Researcher: This site on TsaE, a tRNA threonylcarbamoyladenosine biosynthesis protein from Candidatus Spechtbacteria, mixes hydrophobic helix side chains with charged residues and exposed loop backbone. How can a nanobody cover the greasy parts while satisfying the polar ones?

The target is: MRYISLSVGETKKFAAELVKKNYPSKKGALVFGLVGELGAGKTHFAQGAAVALGIKRNITSPTFVLMKKYGISSGELKMMYHIDCYRLDSVRDILDLGWSKIILDRRNVVFVEWAEKIKSILPRDTILIFIKDLGGEKREITID

The starting nanobody is: EVQLVESGGGLVQAGGSLRLSCVASGIIDDDLILAWYRQPPGNERDWVATIYRDYIDYADSVKGRFTVSRDNAKNTLYLQMNSLEPEDTATYYCWDLHERIWGQGTLVTVSS

Co-folded model of the target and the binder:
Amino acid sequence: MRYISLSVGETKKFAAELVKKNYPSKKGALVFGLVGELGAGKTHFAQGAAVALGIKRNITSPTFVLMKKYGISSGELKMMYHIDCYRLDSVRDILDLGWSKIILDRRNVVFVEWAEKIKSILPRDTILIFIKDLGGEKREITID
Amino acid sequence: EVQLVESGGGLVQAGGSLRLSCVASGIIDDDLILAWYRQPPGNERDWVATIYRDYIDYADSVKGRFTVSRDNAKNTLYLQMNSLEPEDTATYYCWDLHERIWGQGTLVTVSS
Repeated sequence: MRYISLSVGETKKFAAELVKKNYPSKKGALVFGLVGELGAGKTHFAQGAAVALGIKRNITSPTFVLMKKYGISSGELKMMYHIDCYRLDSVRDILDLGWSKIILDRRNVVFVEWAEKIKSILPRDTILIFIKDLGGEKREITID
Repeated sequence: EVQLVESGGGLVQAGGSLRLSCVASGIIDDDLILAWYRQPPGNERDWVATIYRDYIDYADSVKGRFTVSRDNAKNTLYLQMNSLEPEDTATYYCWDLHERIWGQGTLVTVSS
């Protein structure tokens, strides 16, 4: 599927709708992989999704800390995990965070920026989202 | 579709040893991420160990007593359990991270 977003607001709304459409997952955590160049809008996408989950604002990229987690107070969900692999040296760092336990729990939603860096440890049913900068606030969003 | 079958469970006295096996219907190789979980009676499944290539990690409760290994020629993942304690009593499950599938489990009972 391909979508052209004309603004940051449209990108966030698209993310919100995508999360609602794919929840609940039956096999474990709902996992989204975000792929795109620096500044393509991956964090904006995660922000839009977080709003749909009822998370208060201040979703910021965890580039330097690898992972941030946010409590979810609504429905069957428990946590949103936001992971940024930009500075990742080894997939071992992700595994050390308790990756297998995180993705096992269907009460979790996981967003991975620079997901191609950990392709080898992603669940097969990961929803890969490709974001291409088209200039200005325009983005091409492709779902794998 | 991958299927996982665990075996090797049984009754053992405290201090004893057991070796569990998990056989996959597909090829087990170093690229698979496999884990052992256990479900004590009346409880949720608890993580035991994960193996991916040369990465192996264990729950604190089993470190030094349990060893995970894999034999790619036999399509088998092993869990060697030594110095067993009554609290190790559980149904043990093999889990494939990529496909997110479980085996049917094998019961381990440790008597005092």

Modeller: All structures and effects here are computed, not measured, with each outcome resting on how a prediction rates the interface. Numbering is sequential along each chain, not an antibody scheme. Substitutions are always in the binder, and the partners a binder residue contacts are always the target's.

Researcher: What does H98N do in CDR3?

Modeller: H98 hydrogen-bonds to the target's S120 backbone and pairs backbone to backbone with R124. With asparagine, predicted affinity decreases sharply. Both bonds survive, while binder Y52 gains V91 and binder W47 loses K101, so the contacts hardly explain the drop.

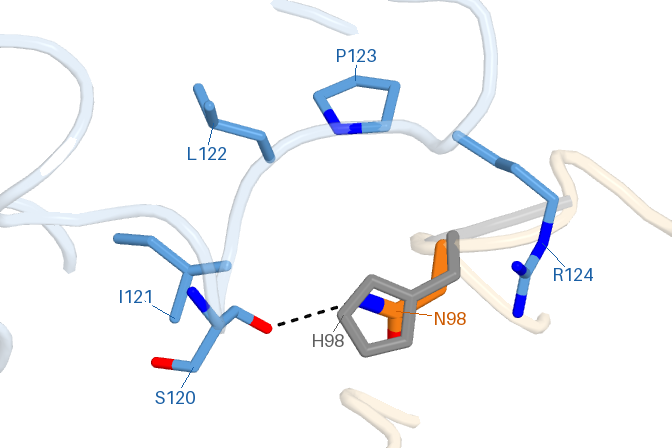
H98N beside target S120 and R124, with the old side chain gray, the new one orange and target residues blue. These views use one predicted model apiece and draw its polar contacts as dashes; some don't hold up in repeat predictions, and the text doesn't count them.

Researcher: And L97W, next door?

Modeller: L97 rests against the target's S100, I103 and P123. The variant ranks far worse. No reliable binding arrangement emerges, so it is only an inference that tryptophan is too bulky here.

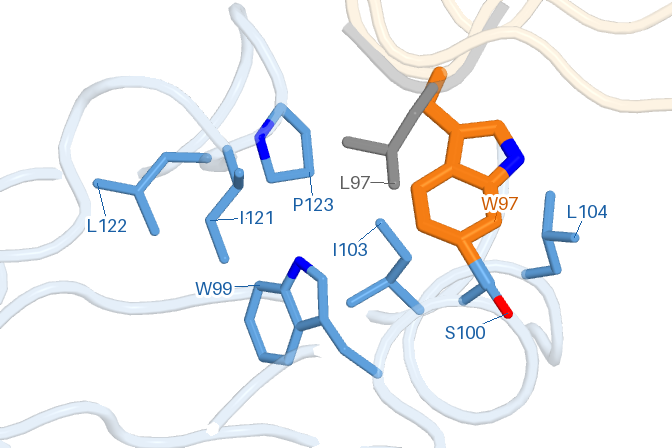
L97W with target S100, I103 and P123.

Researcher: What about I33L in CDR1 with R100Q in CDR3?

Modeller: I33 touches target I121. Binder R100 lies against K27, G28 and P123, bonds to the A29 and I103 backbones, and forms a salt bridge with D125. Predicted affinity is essentially unchanged, so the starting design remains the parent. Leucine keeps I121, while glutamine loses G28, A29 and D125. The substitutions could be neutral or could cancel.

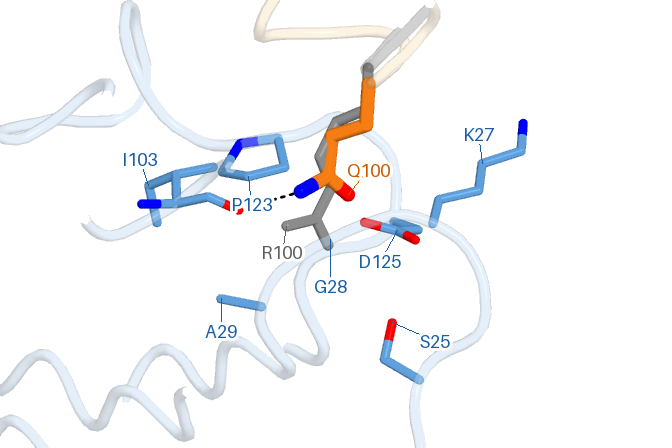
R100Q with target K27, A29, I103 and D125.

Researcher: How does W95F fare?

Modeller: This CDR3 tryptophan covers S100, I103 and L104 on a target helix. The predicted effect is negative. Phenylalanine reaches only L104; elsewhere, binder E99 gains a backbone hydrogen bond to K27 and binder W47 loses K101. The phenyl ring may fit this helix less well.

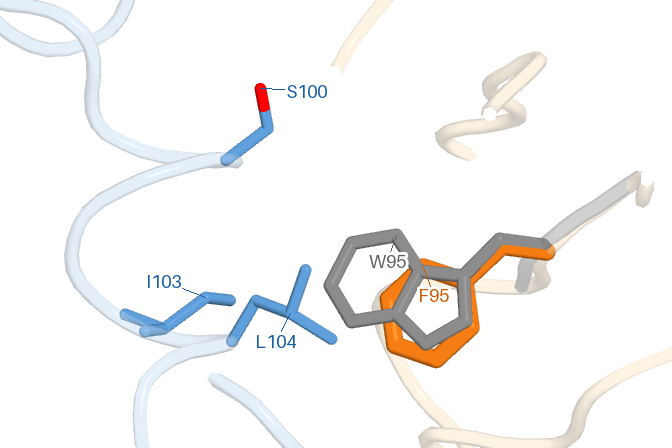
W95F with target S100, I103 and L104.

Researcher: Suppose Y52P in CDR2 comes with R100G.

Modeller: Y52 contacts the target's L95 and I121 and hydrogen-bonds to S120, while binder R100 holds its network around A29 and D125. Predicted affinity decreases greatly, and the complex cannot be placed with confidence. Lost side chains or altered loop shapes could be responsible, at either position.

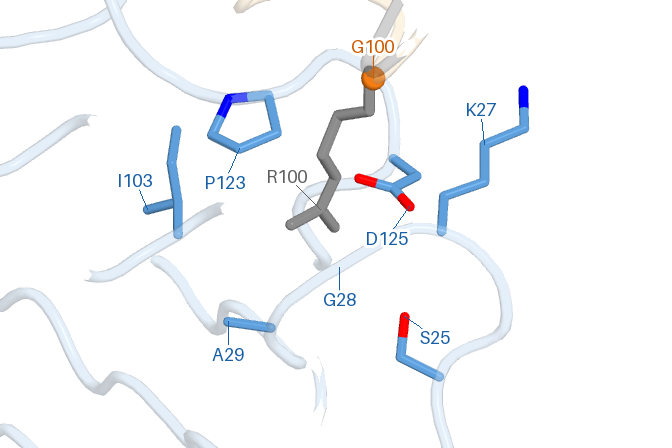
R100G with target K27, A29 and D125.

Researcher: What happens with D54E and H98W?

Modeller: D54 in CDR2 pairs with target R92, and H98 bonds to the S120 and R124 backbones. This variant ranks far worse. Glutamate only grazes R92; tryptophan lies on P123 and R124 and keeps the R124 bond, but loses S120. Either polar loss might contribute.

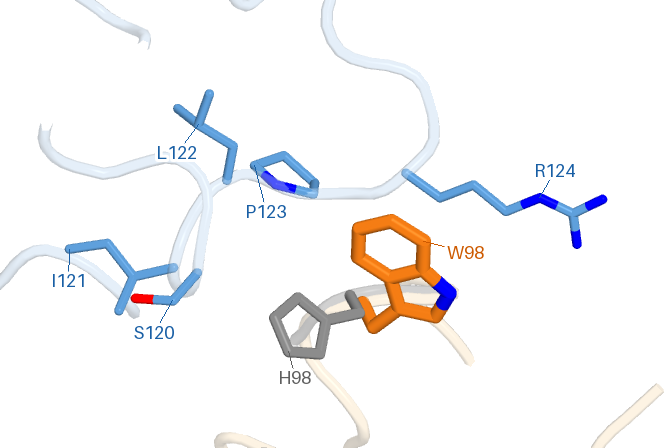
H98W with target S120, P123 and R124.

Researcher: And I33L alone?

Modeller: The isoleucine sits on target I121. Predicted affinity increases, and this becomes the parent. Leucine touches the same residue and binder D54 loses its salt bridge, so the contacts offer no clear reason. The result does suggest that R100Q earlier offset a benefit from I33L.

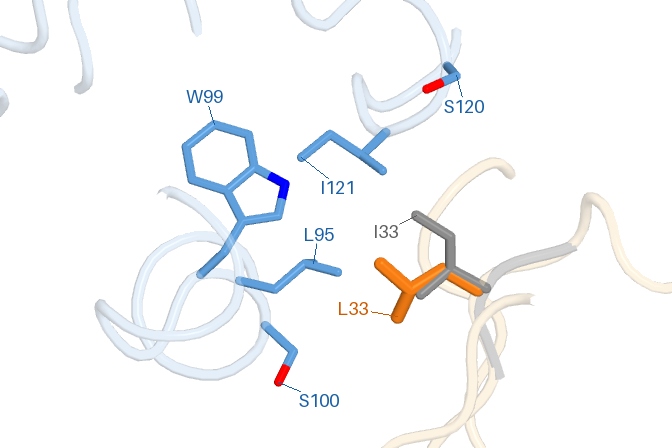
I33L with target L95 and I121.

Researcher: On that parent, what do Y52L and L97M do?

Modeller: Y52 spans the target's L95, I121 and S120, and L97 now touches I103 and P123. The predicted effect is strongly negative. Methionine adds I121 and L122, and binder D54 regains R92, but leucine at 52 scarcely reaches the target and lacks the S120 bond. Losing tyrosine is a plausible cause, though not isolated here.

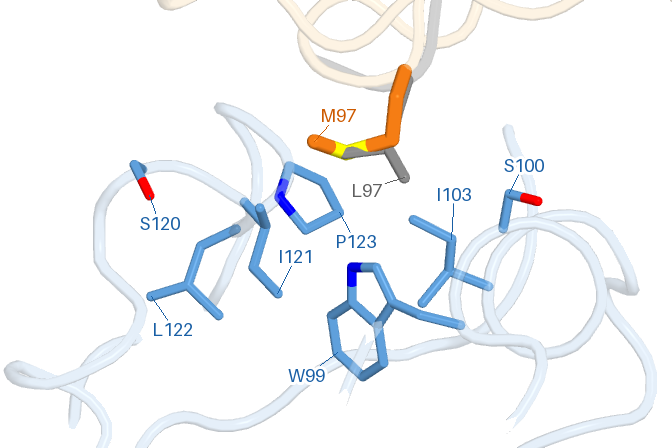
L97M with target I103, I121, L122 and P123.

Researcher: How about L97V with H98R?

Modeller: L97 meets target I103 and P123, and H98 has its S120 and R124 bonds. The pair ranks better and is carried forward. Valine sits on S100 and I103, and binder L33 gains target L95. Arginine lies along the target loop, bonding to the K119, S120 and L122 backbones and retaining the R124 bond. Its hydrogen-bond donors suit exposed carbonyls, perhaps outweighing the like charge of R124, but neither substitution can claim the gain alone.

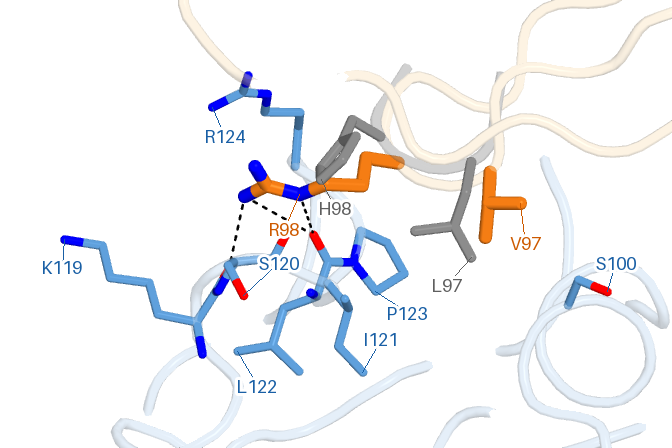
H98R and L97V with target S100, K119, S120, L122 and R124.

Researcher: What does Y52L do by itself?

Modeller: In this parent, Y52 contacts the target's V91, L95 and I121 and bonds to S120. Predicted affinity decreases. Leucine retains only L95, which suggests that the position needs tyrosine's reach, its hydroxyl, or both.

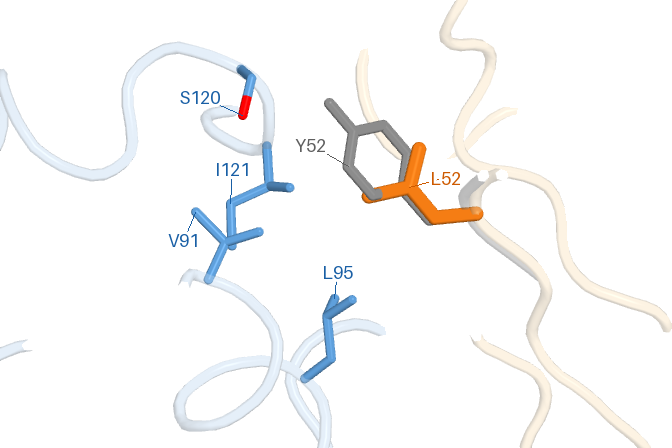
Y52L with target V91, L95, S120 and I121.

Researcher: And L32V together with W95I?

Modeller: L32 in CDR1 has no consistent target contact, while W95 covers S100, I103 and L104. The predicted effect is positive, and both join the parent. Isoleucine touches only L104, which binder V97 now also reaches. The binder's L33, R100 and W102 lose their contacts with target L95, I103 and L104, respectively. Phenylalanine also touched only L104 yet ranked worse, so coverage is no explanation. A branched side chain may fit better, or L32V may help indirectly.

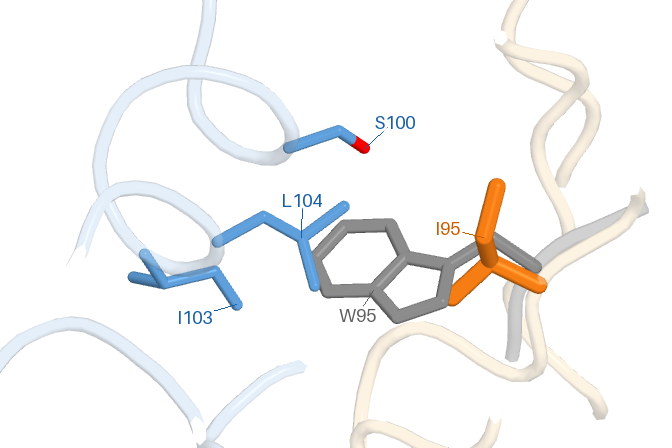
W95I with target S100, I103 and L104.

Researcher: What about T50Q and R100V?

Modeller: T50 in CDR2 hydrogen-bonds to target S100. Binder R100 contacts K27, G28 and P123, with polar links to A29 and D125. The variant ranks worse. Glutamine keeps the S100 bond, while valine touches K27, G28 and L104 without those polar links, and binder L33 shifts from I121 to L95. Arginine's loss may matter, though T50Q could share the cost.

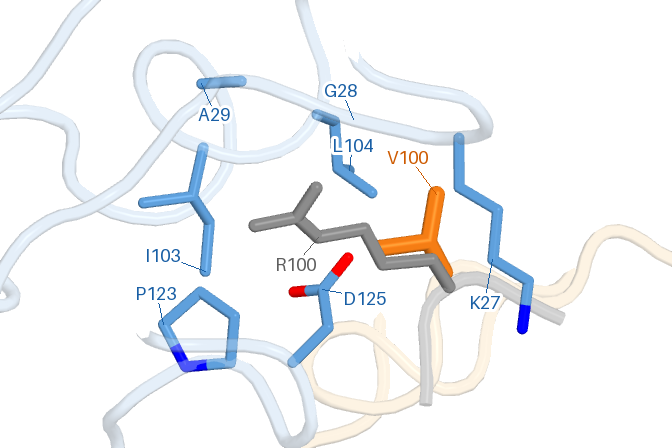
R100V with target K27, G28, L104 and D125.

Researcher: And V97M paired with R100Q?

Modeller: V97 lies against the target's S100, I103 and L104, and R100 links A29 and D125. The predicted effect is negative. Methionine keeps valine's partners. Glutamine bonds to the G28 and I103 backbones instead of A29, and the salt bridges to target D125 and R92 both disappear. New contacts from binder Y37, E99 and W102 apparently do not compensate.

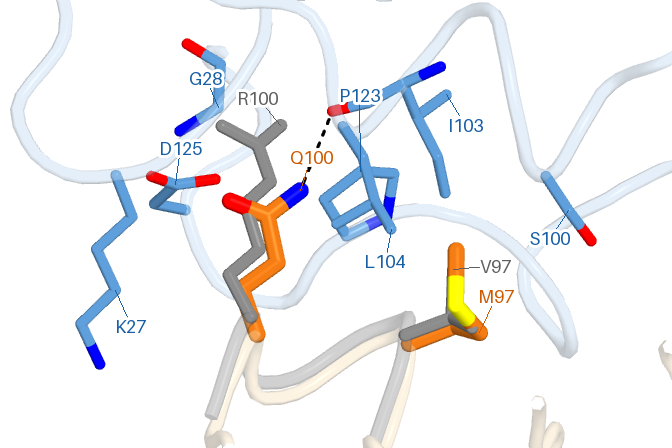
R100Q and V97M with target G28, S100, I103 and D125.

Researcher: How do Y55F and R100S fare?

Modeller: Y55 in CDR2 leans on target R92 and L95 and hydrogen-bonds to D96 and the L95 and D96 backbones. R100 has the same network as before. The variant ranks about level, and the parent stays. Phenylalanine touches R92, L95 and D96 without hydrogen bonds, and serine touches only K27. The D125 salt bridge therefore seems dispensable, unless Y55F masks its loss.

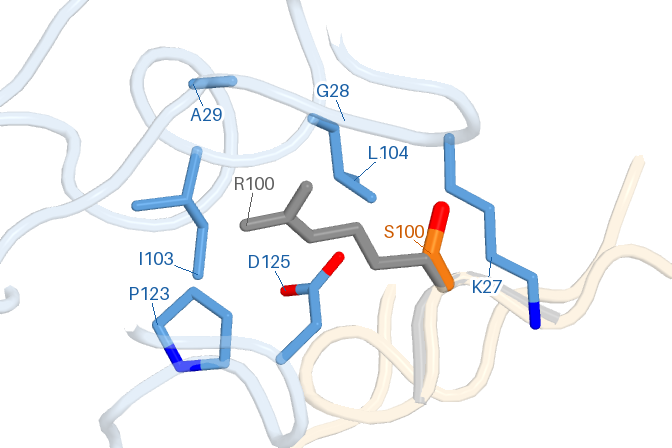
R100S with target K27, A29 and D125.

Researcher: What if those positions take Y55I and R100Y?

Modeller: Again Y55 starts on target R92, L95 and D96, and R100 between A29 and D125. Predicted affinity decreases. Isoleucine keeps R92 and L95 but misses D96, tyrosine lies on K27, G28, L104 and P123 without polar links, and binder D54 loses R92. Position 55 may prefer a ring, or position 100 may tolerate hydrophobic groups poorly.

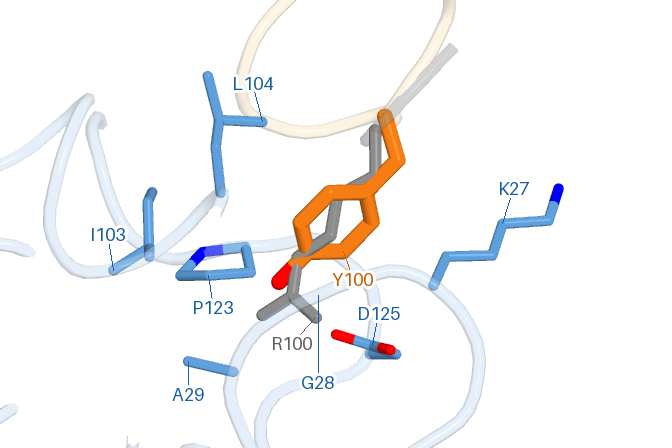
R100Y with target K27, G28, L104 and P123.

Researcher: What does I95V do?

Modeller: I95 touches only target L104. The predicted effect is neutral, so isoleucine stays. Valine keeps that contact, while binder L33 regains L95 and binder W102 regains L104. Either branched side chain seems adequate.

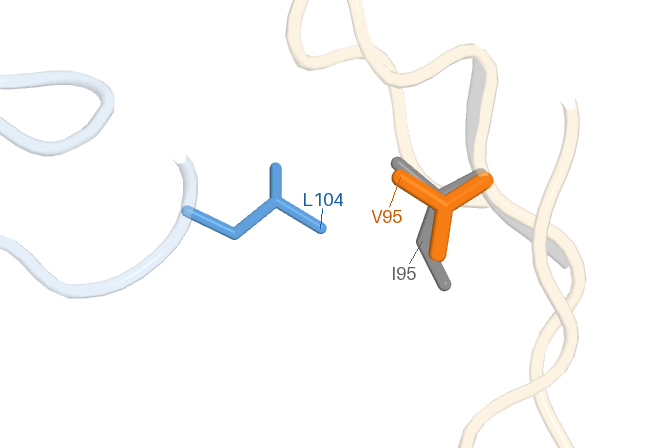
I95V with target L104.

Researcher: And Y55F with R98Q?

Modeller: Y55 bonds to the target's L95 and D96, and R98 follows the loop from K119 to R124. Predicted affinity holds about steady, and the parent is kept. Phenylalanine again packs without hydrogen bonds. Glutamine loses K119 but keeps the S120, L122 and R124 backbone bonds and avoids the like charge. Binder L33 trades I121 for L95, and binder R100 regains I103. Reaching the loop backbone may matter more than carrying a charge.

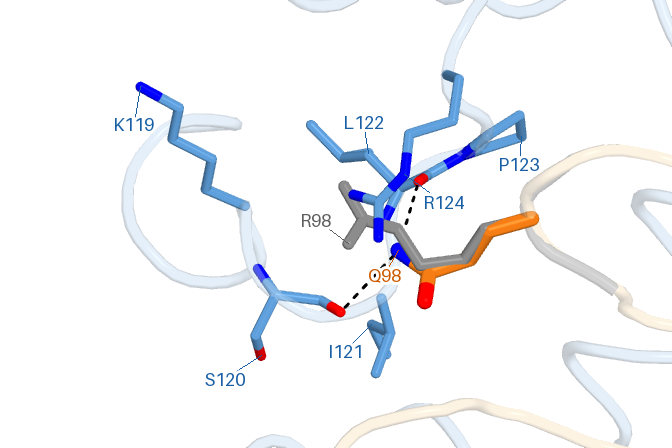
R98Q with target K119, S120, L122 and R124.

Researcher: Which design ranks best overall?

Modeller: The one carrying L32V, I33L, W95I, L97V and H98R. It ranks far better than the start, and its interface is predicted with confidence.

Its sequence is: EVQLVESGGGLVQAGGSLRLSCVASGIIDDDVLLAWYRQPPGNERDWVATIYRDYIDYADSVKGRFTVSRDNAKNTLYLQMNSLEPEDTATYYCIDVRERIWGQGTLVTVSS

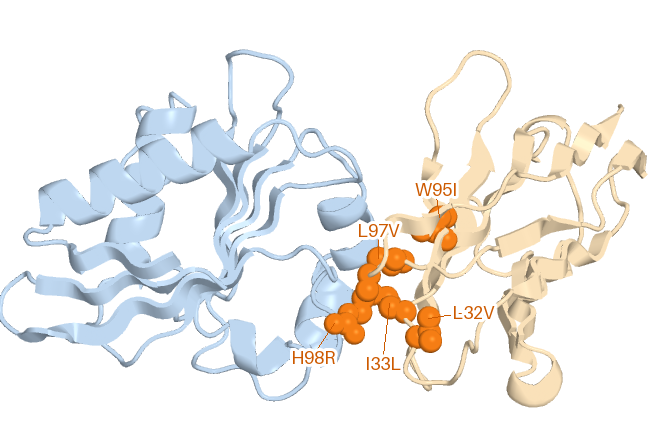
The final complex, with the target pale blue, the binder pale orange and side chains that differ from the start as orange spheres.

Researcher: So what does this target want from a binder?

Modeller: The predictions favor modest aliphatic side chains on its hydrophobic patch: leucine at binder position 33 against I121, isoleucine or valine at 95 against L104, and valine at 97 against S100, I103 and L104. Of these gains, only I33L is isolated. They also favor tyrosine at 52, joining hydrophobic packing to the S120 bond, and a long hydrogen-bond donor at 98, arginine or probably glutamine, for the loop backbone.

Around that core, an aromatic ring at binder position 55 appears to suit target R92, L95 and D96, with the hydroxyl optional. Arginine at 100 pairs with D125, although serine is tolerated alongside Y55F. The predictions argue against tryptophan at 97, phenylalanine at 95, asparagine at 98 and leucine at 52. With less certainty, because they appear only in pairs, they also disfavor proline at 52, tryptophan at 98, methionine at 97, and glycine, glutamine, valine or tyrosine at 100.